User: Which surface does this minibinder cover on its target, a bacterial HigA family addiction module antidote protein?

Target: MERRPVHPGSVFLEDVMKPLNLSVTDAARMLGVSRKTLSEFVNEKASLSPEMALRISKATNTSAESWLNMQLKLTIWNARQHEPDNVIPFPLAV

Starting binder: MSVEEAIKEFKRQTKEYLRKEELSNSELSLLALHFGLFFLDVFDVDYEEAKKVLEKIVEENPPDEREKKVEELIEEYKKLKEEEQ

Predicted starting complex, target first:
Amino acid sequence: MERRPVHPGSVFLEDVMKPLNLSVTDAARMLGVSRKTLSEFVNEKASLSPEMALRISKATNTSAESWLNMQLKLTIWNARQHEPDNVIPFPLAV
Amino acid sequence: MSVEEAIKEFKRQTKEYLRKEELSNSELSLLALHFGLFFLDVFDVDYEEAKKVLEKIVEENPPDEREKKVEELIEEYKKLKEEEQ
């Protein structure tokens, strides 16, 4: 994937909260998390945790695994921007 | 979950929205969310691009043609995925 994958917090803000006219305060209460926790997530300051994915899944009737896959794509993409060059391959059989 | 099971569940989740004569902003957004998550998860399609494709299908097609358009798109991506493997 050559472009930066979307952050799941941005998707939650733009595609769930805003269309439903949900404030961070209300959405955090409905998800059962602190306002700070949700704010950091939707502002891309925190990655998606498995617990948050389960809460979002219940709230939106979507797959927790799909949200975590979105985070995985972004996490791997970020890591590849600084791909390590000091790794010695293990001597694998072929 | 197999690709075929994922496709069946996706169709179940989106069917009634695709058939609606009028979609509110929130309904279209939720439909686009399901579409984006599904195509990213199953076909590794960029989330934002998949969302745009869904919005175009809804805009350009009457309710009774949308499911067929979505089915055609899924079959196209299944074919592409098989060719890449």

Model: It covers a mostly helical patch, where target Val6, Val11, Trp67 and Met70 offer nonpolar surface alongside charged Asp15 and Lys73 and a loop spanning Asn61 to Ser63. All structures and binding outcomes here are computed, not measured. Each step alters the baseline, the best binder so far.

User: Which direction does binding move with serine 29 to phenylalanine?

Model: Sharply downward, in the prediction. Binder Ser29, on helix 2, rests against target Pro19. The variant has no reliable placement, so crowding by the ring is only a guess.

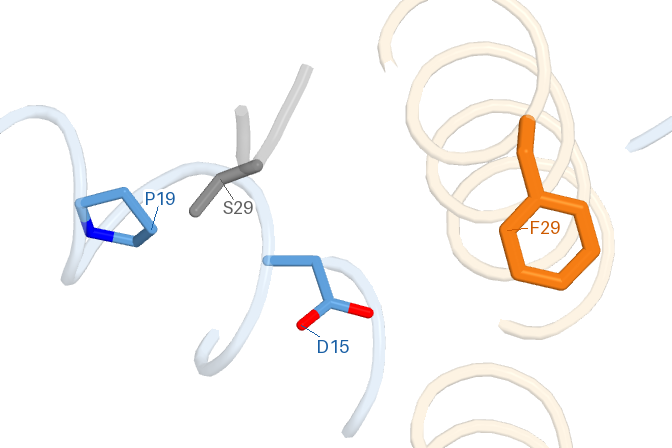
Serine 29 (gray) to phenylalanine (orange), overlaid on the earlier pose, with target Asp15 and Pro19 (blue). Only one of the repeated predictions is pictured each time, with dashes for its possible hydrogen bonds; only those that persist from model to model count as bonds in the text.

User: Does swapping leucine 40 to alanine, tyrosine 47 to alanine and glutamate 49 to histidine improve binding?

Model: No, predicted binding is far worse. Binder Leu40 and Tyr47 cover target Met70, and Tyr47 also reaches Val6, Val11 and Asp15; binder Glu49 is peripheral. Losing that bulk plausibly hurts, but the variant's placement is uncertain and no swap is isolated.

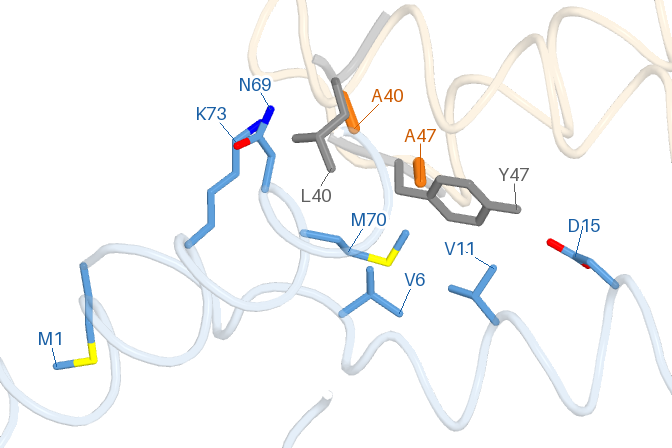
Leucine 40 and tyrosine 47 to alanine, with target Val6, Val11, Asp15 and Met70.

User: Tell me whether leucine 40 to tyrosine leaves the binder holding the target better or worse than the baseline.

Model: Far better, as modelled, and this becomes the baseline. The helix 2 tyrosine keeps target Met70 and adds packing and a backbone hydrogen bond with Lys73. A ring with a polar tip seems well suited to this partly oily spot.

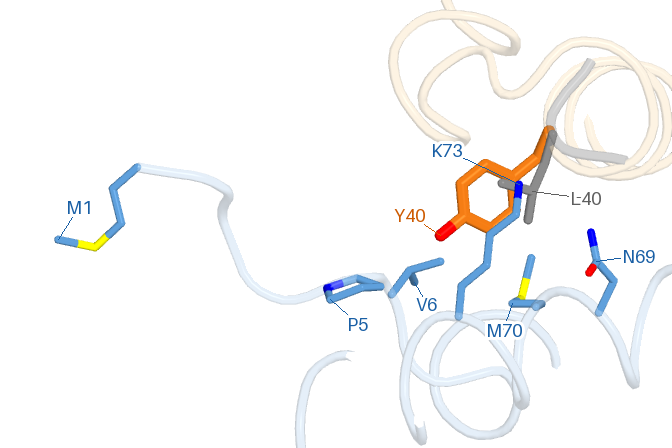
Leucine 40 to tyrosine, with target Val6, Met70 and Lys73.

User: Would the variant with glutamine 13 to leucine, histidine 34 to asparagine and glutamate 55 to tyrosine bind the target better or worse than the baseline?

Model: Better, by prediction, and all three carry forward. On helix 1, Leu13 trades a hydrogen bond to target Asn61 for packing along that loop. Binder Asn34 now bonds to the Asn61 backbone, while Tyr55 makes no lasting contact. A closer fit to the loop may explain the joint gain.

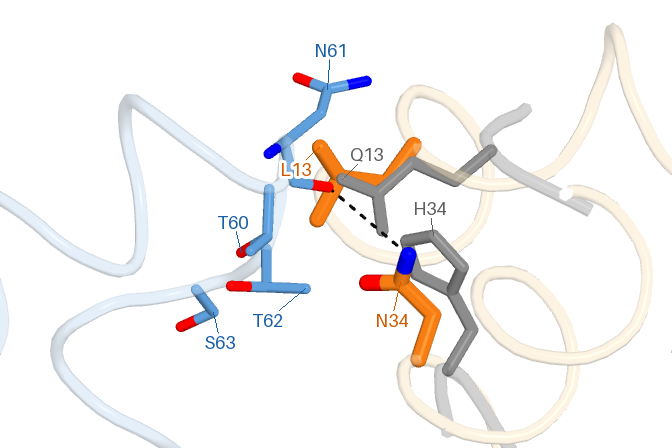
Glutamine 13 to leucine and histidine 34 to asparagine, with target Thr60 through Ser63.

User: Where does binding go with leucine 13 to proline?

Model: Nowhere much; the prediction stays flat, and Leu13 remains. Proline touches only target Asn61, and binder Asn34 lets go of the loop. Given those losses and proline's tendency to disrupt helices, the tolerance is unexplained.

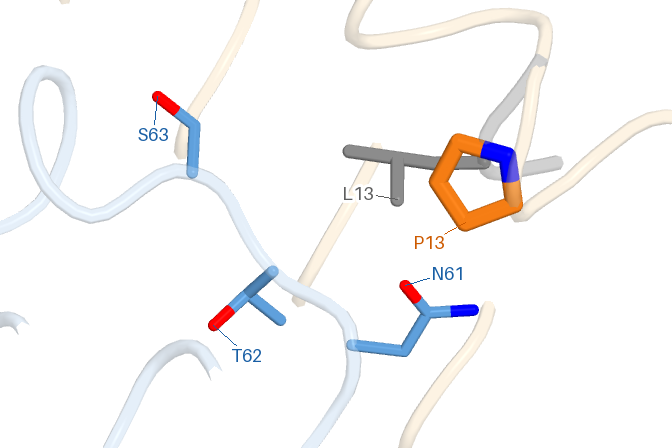
Leucine 13 to proline, with target Asn61, Thr62 and Ser63.

User: Do tyrosine 40 to glutamine, aspartate 41 to asparagine and glutamate 71 to aspartate improve binding?

Model: No, computed binding worsens. Binder position 40 loses target Val6 and its hydrogen bond with Lys73, while position 41 loses hydrogen bonds to target Ser66 and Asn69. Either could matter; position 71 stays off the interface.

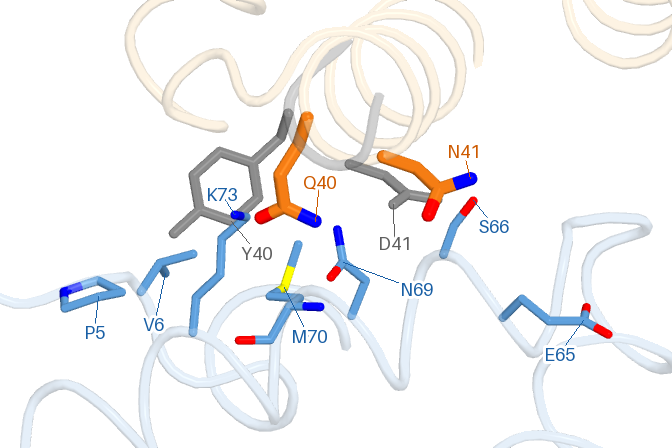
Tyrosine 40 to glutamine and aspartate 41 to asparagine, with target Ser66, Asn69 and Lys73.

User: Tell me whether aspartate 44 to alanine helps or hurts.

Model: It hurts predicted binding. Asp44, in a binder loop, forms a salt bridge with target Lys73, which alanine hardly reaches. The charge pairing appears useful.

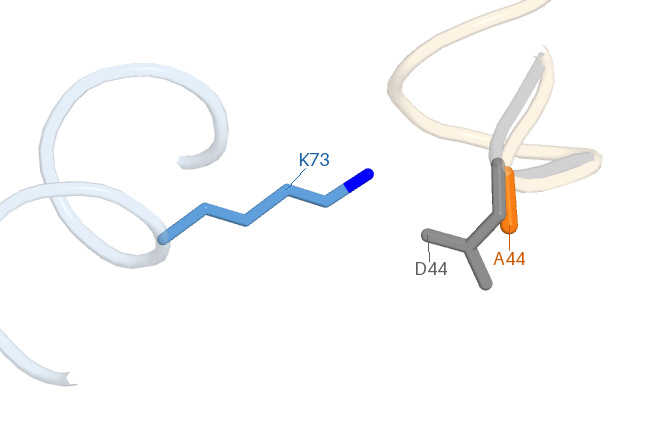
Aspartate 44 to alanine, with target Lys73.

User: Would the lysine 51 to arginine variant bind better or worse?

Model: Neither; it is modelled about the same, so lysine stays. Both reach from helix 3 to form a salt bridge with target Asp15, suggesting either positive charge serves.

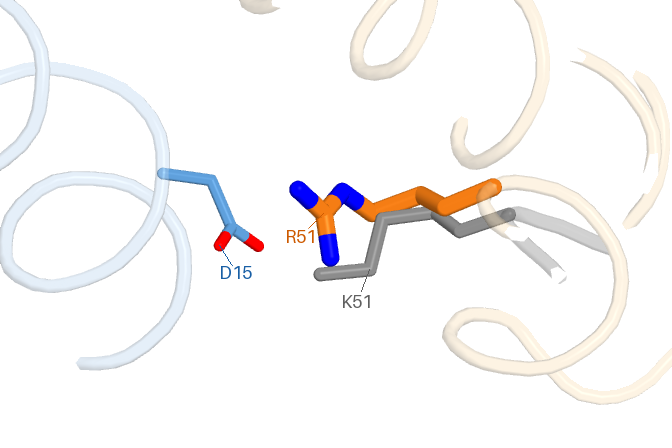
Lysine 51 to arginine, with target Asp15.

User: Which way does asparagine 34 to histidine move binding?

Model: The prediction stays roughly level, and Asn34 is kept. Histidine gives up the hydrogen bond to target Asn61 and only grazes Thr62. This reversal suggests asparagine alone does not account for the earlier joint gain.

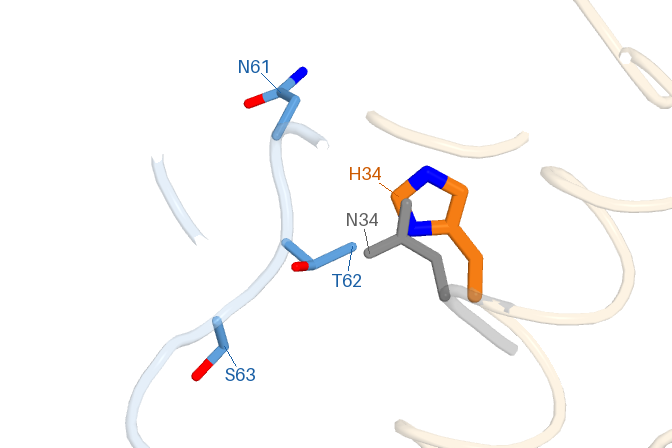
Asparagine 34 to histidine, with target Asn61, Thr62 and Ser63.

User: Do arginine 12 to tyrosine, leucine 13 to valine and aspartate 44 to tyrosine improve binding?

Model: No, expected binding falls steeply. Binder Val13 and Asn34 largely lose the target loop, and Tyr44 meets target Lys73 without a salt bridge. Position 12 has no stable contact either way. The losses may add up.

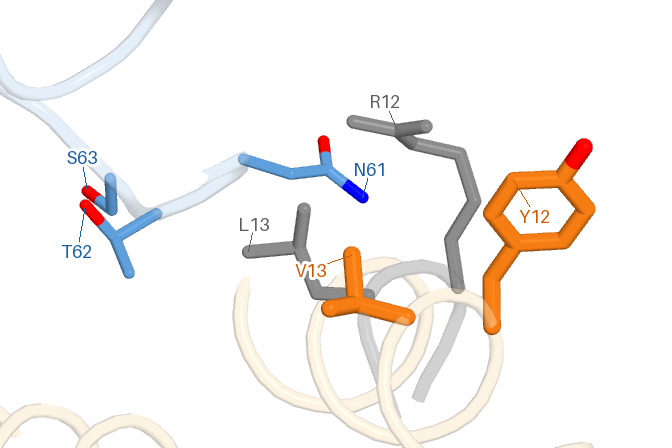
Arginine 12 to tyrosine and leucine 13 to valine, with target Asn61 through Ser63.

User: Tell me how binding fares with leucine 13 to histidine, leucine 33 to methionine and leucine 37 to serine.

Model: Far worse, as computed. Binder His13 still engages the target loop, and Met33 keeps target Trp67. However, binder Leu37 spans target Thr62, Ser66, Trp67 and Met70, which small, polar serine mostly abandons. That is a likely cause, though not isolated.

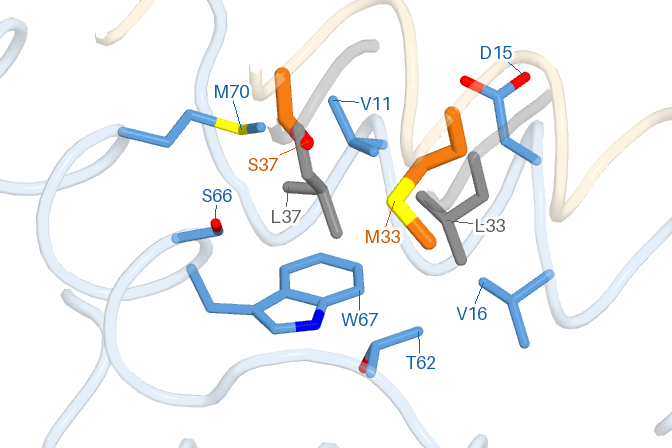
Leucine 33 to methionine and leucine 37 to serine, with target Thr62, Ser66, Trp67 and Met70.

User: Would the phenylalanine 38 to tyrosine variant bind better or worse?

Model: Worse than the baseline, by prediction. On helix 2, phenylalanine brushes target Ser66, whereas tyrosine lies against Ser63. These contacts don't explain the decline.

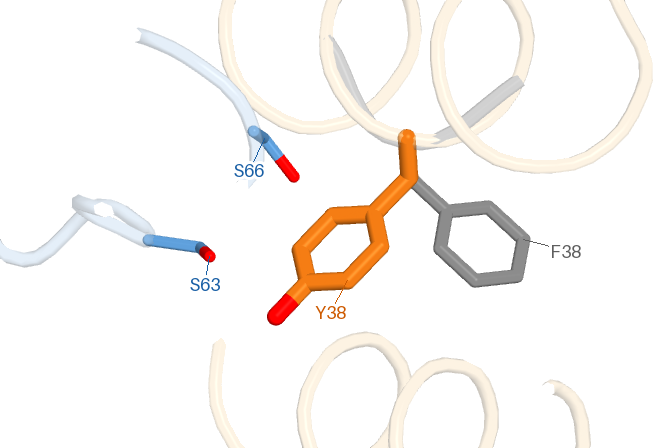
Phenylalanine 38 to tyrosine, with target Ser63 and Ser66.

User: Which direction does binding take with tyrosine 40 to tryptophan?

Model: Steeply downward, as modelled. Tryptophan touches target Asn69, Met70 and Lys73 but loses Val6 and the Lys73 hydrogen bond, and binder Leu37 loses Met70. The larger ring may disturb the surrounding fit.

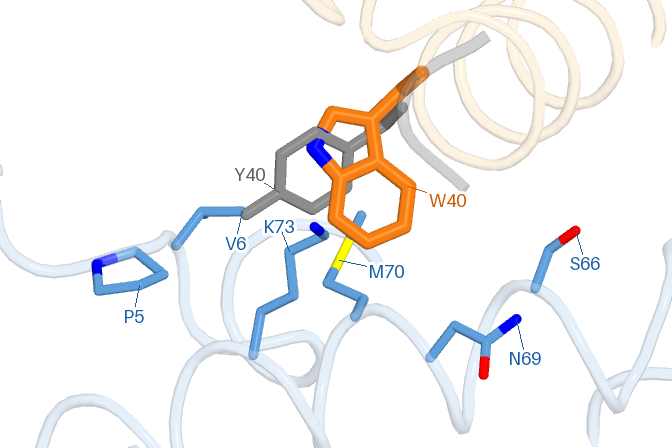
Tyrosine 40 to tryptophan, with target Val6, Asn69, Met70 and Lys73.

User: Do arginine 12 to threonine, serine 26 to arginine and asparagine 34 to leucine improve binding?

Model: No, predicted binding weakens. Binder Arg26 settles against target Leu20 and position 12 stays unengaged, but Leu34's side chain cannot hydrogen-bond to target Asn61. Binder Leu13 and Ser29 also lose contacts, so the cause is unclear.

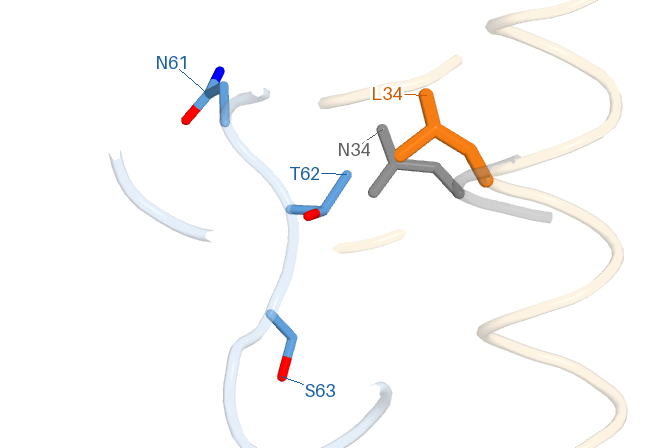
Asparagine 34 to leucine, with target Asn61, Thr62 and Ser63.

User: Tell me whether arginine 12 to serine leaves the binder holding the target better or worse than the baseline.

Model: Neither; computed binding is about equal, and arginine stays. Neither residue holds the target steadily, and a new hydrogen bond from binder Glu9 to target Ser63 brings no evident benefit.

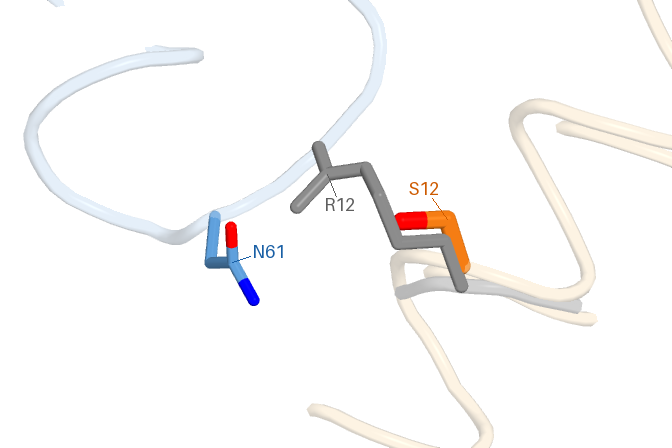
Arginine 12 to serine, with target Asn61.

User: Would the tyrosine 40 to aspartate variant bind better or worse?

Model: Worse, in the prediction. Aspartate keeps the hydrogen bond with target Lys73 and adds a salt bridge, but leaves Val6 and Met70. Charge apparently cannot replace the ring's packing.

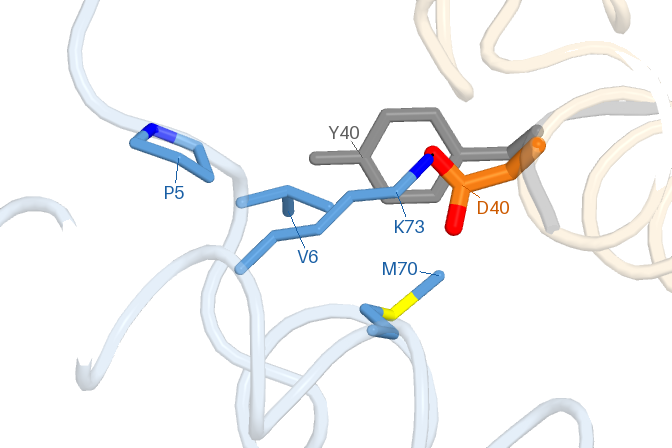
Tyrosine 40 to aspartate, with target Val6, Met70 and Lys73.

User: Which way does binding move with leucine 18 to phenylalanine?

Model: Upward, as modelled, making this the baseline. Neither side chain has a lasting target contact, so the interface offers no explanation. Phenylalanine might steady helix 1 within the binder.

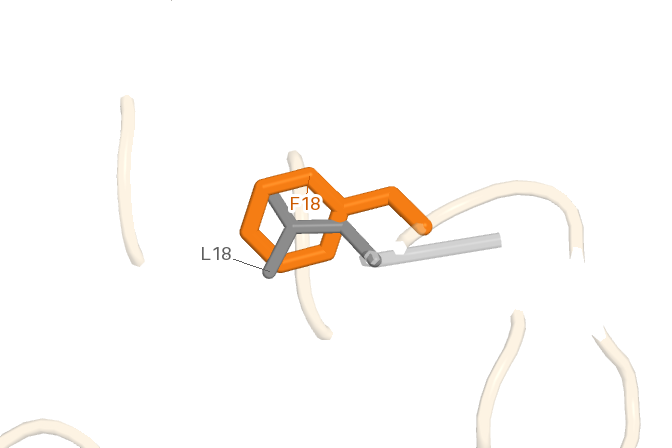
Leucine 18 to phenylalanine, with no target residue near enough to draw.

User: Does leucine 33 to aspartate improve binding?

Model: No, predicted binding is much worse. The helix 2 leucine lies against target Thr62 and Trp67. Aspartate keeps Trp67 but puts negative charge near target Asp15, probably incurring both repulsion and a cost for shedding water.

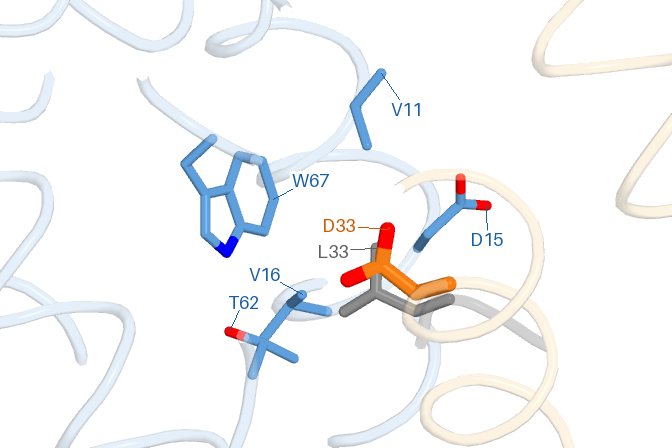
Leucine 33 to aspartate, with target Asp15, Thr62 and Trp67.

User: Tell me whether lysine 51 to glutamate helps or hurts.

Model: It hurts computed binding. The salt bridge with target Asp15 gives way to neighbouring negative charges, which presumably repel.

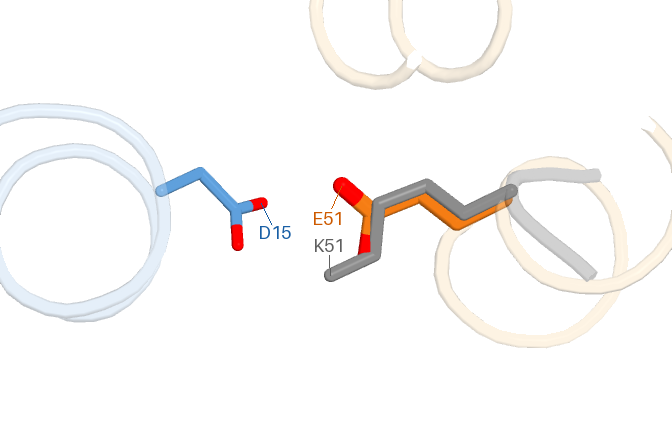
Lysine 51 to glutamate, with target Asp15.

User: Which design comes out best, and what does this target want?

Model: The best design is: MSVEEAIKEFKRLTKEYFRKEELSNSELSLLALNFGLFFYDVFDVDYEEAKKVLYKIVEENPPDEREKKVEELIEEYKKLKEEEQ

It carries glutamine 13 to leucine, leucine 18 to phenylalanine, histidine 34 to asparagine, leucine 40 to tyrosine and glutamate 55 to tyrosine. Its interface is confidently modelled, and its predicted binding is far better than the starting design's.

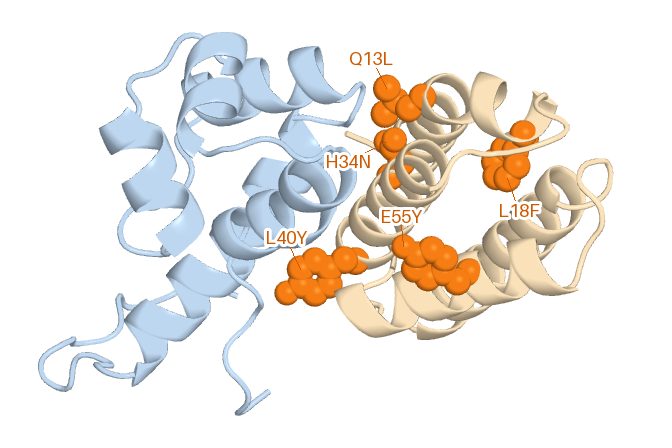
The final complex, with the target pale blue, the binder pale orange and changed side chains as orange spheres.

The predictions favor a nonpolar face on binder helix 2, with Leu33 and Leu37 over target Trp67, and Tyr40 combining packing and hydrogen bonding around target Met70 and Lys73. They also favor complementary charges: aspartate at binder position 44 for target Lys73, and lysine or arginine at 51 for target Asp15.

Binder Asp41 and Tyr47 look worth keeping, though that evidence comes from combined swaps. Binder Leu13 and Asn34 fit the target loop, but each tolerates a substitution. The predictions argue against acids at binder positions 33 and 51, phenylalanine at 29, tyrosine at 38, and either tryptophan or aspartate in place of Tyr40.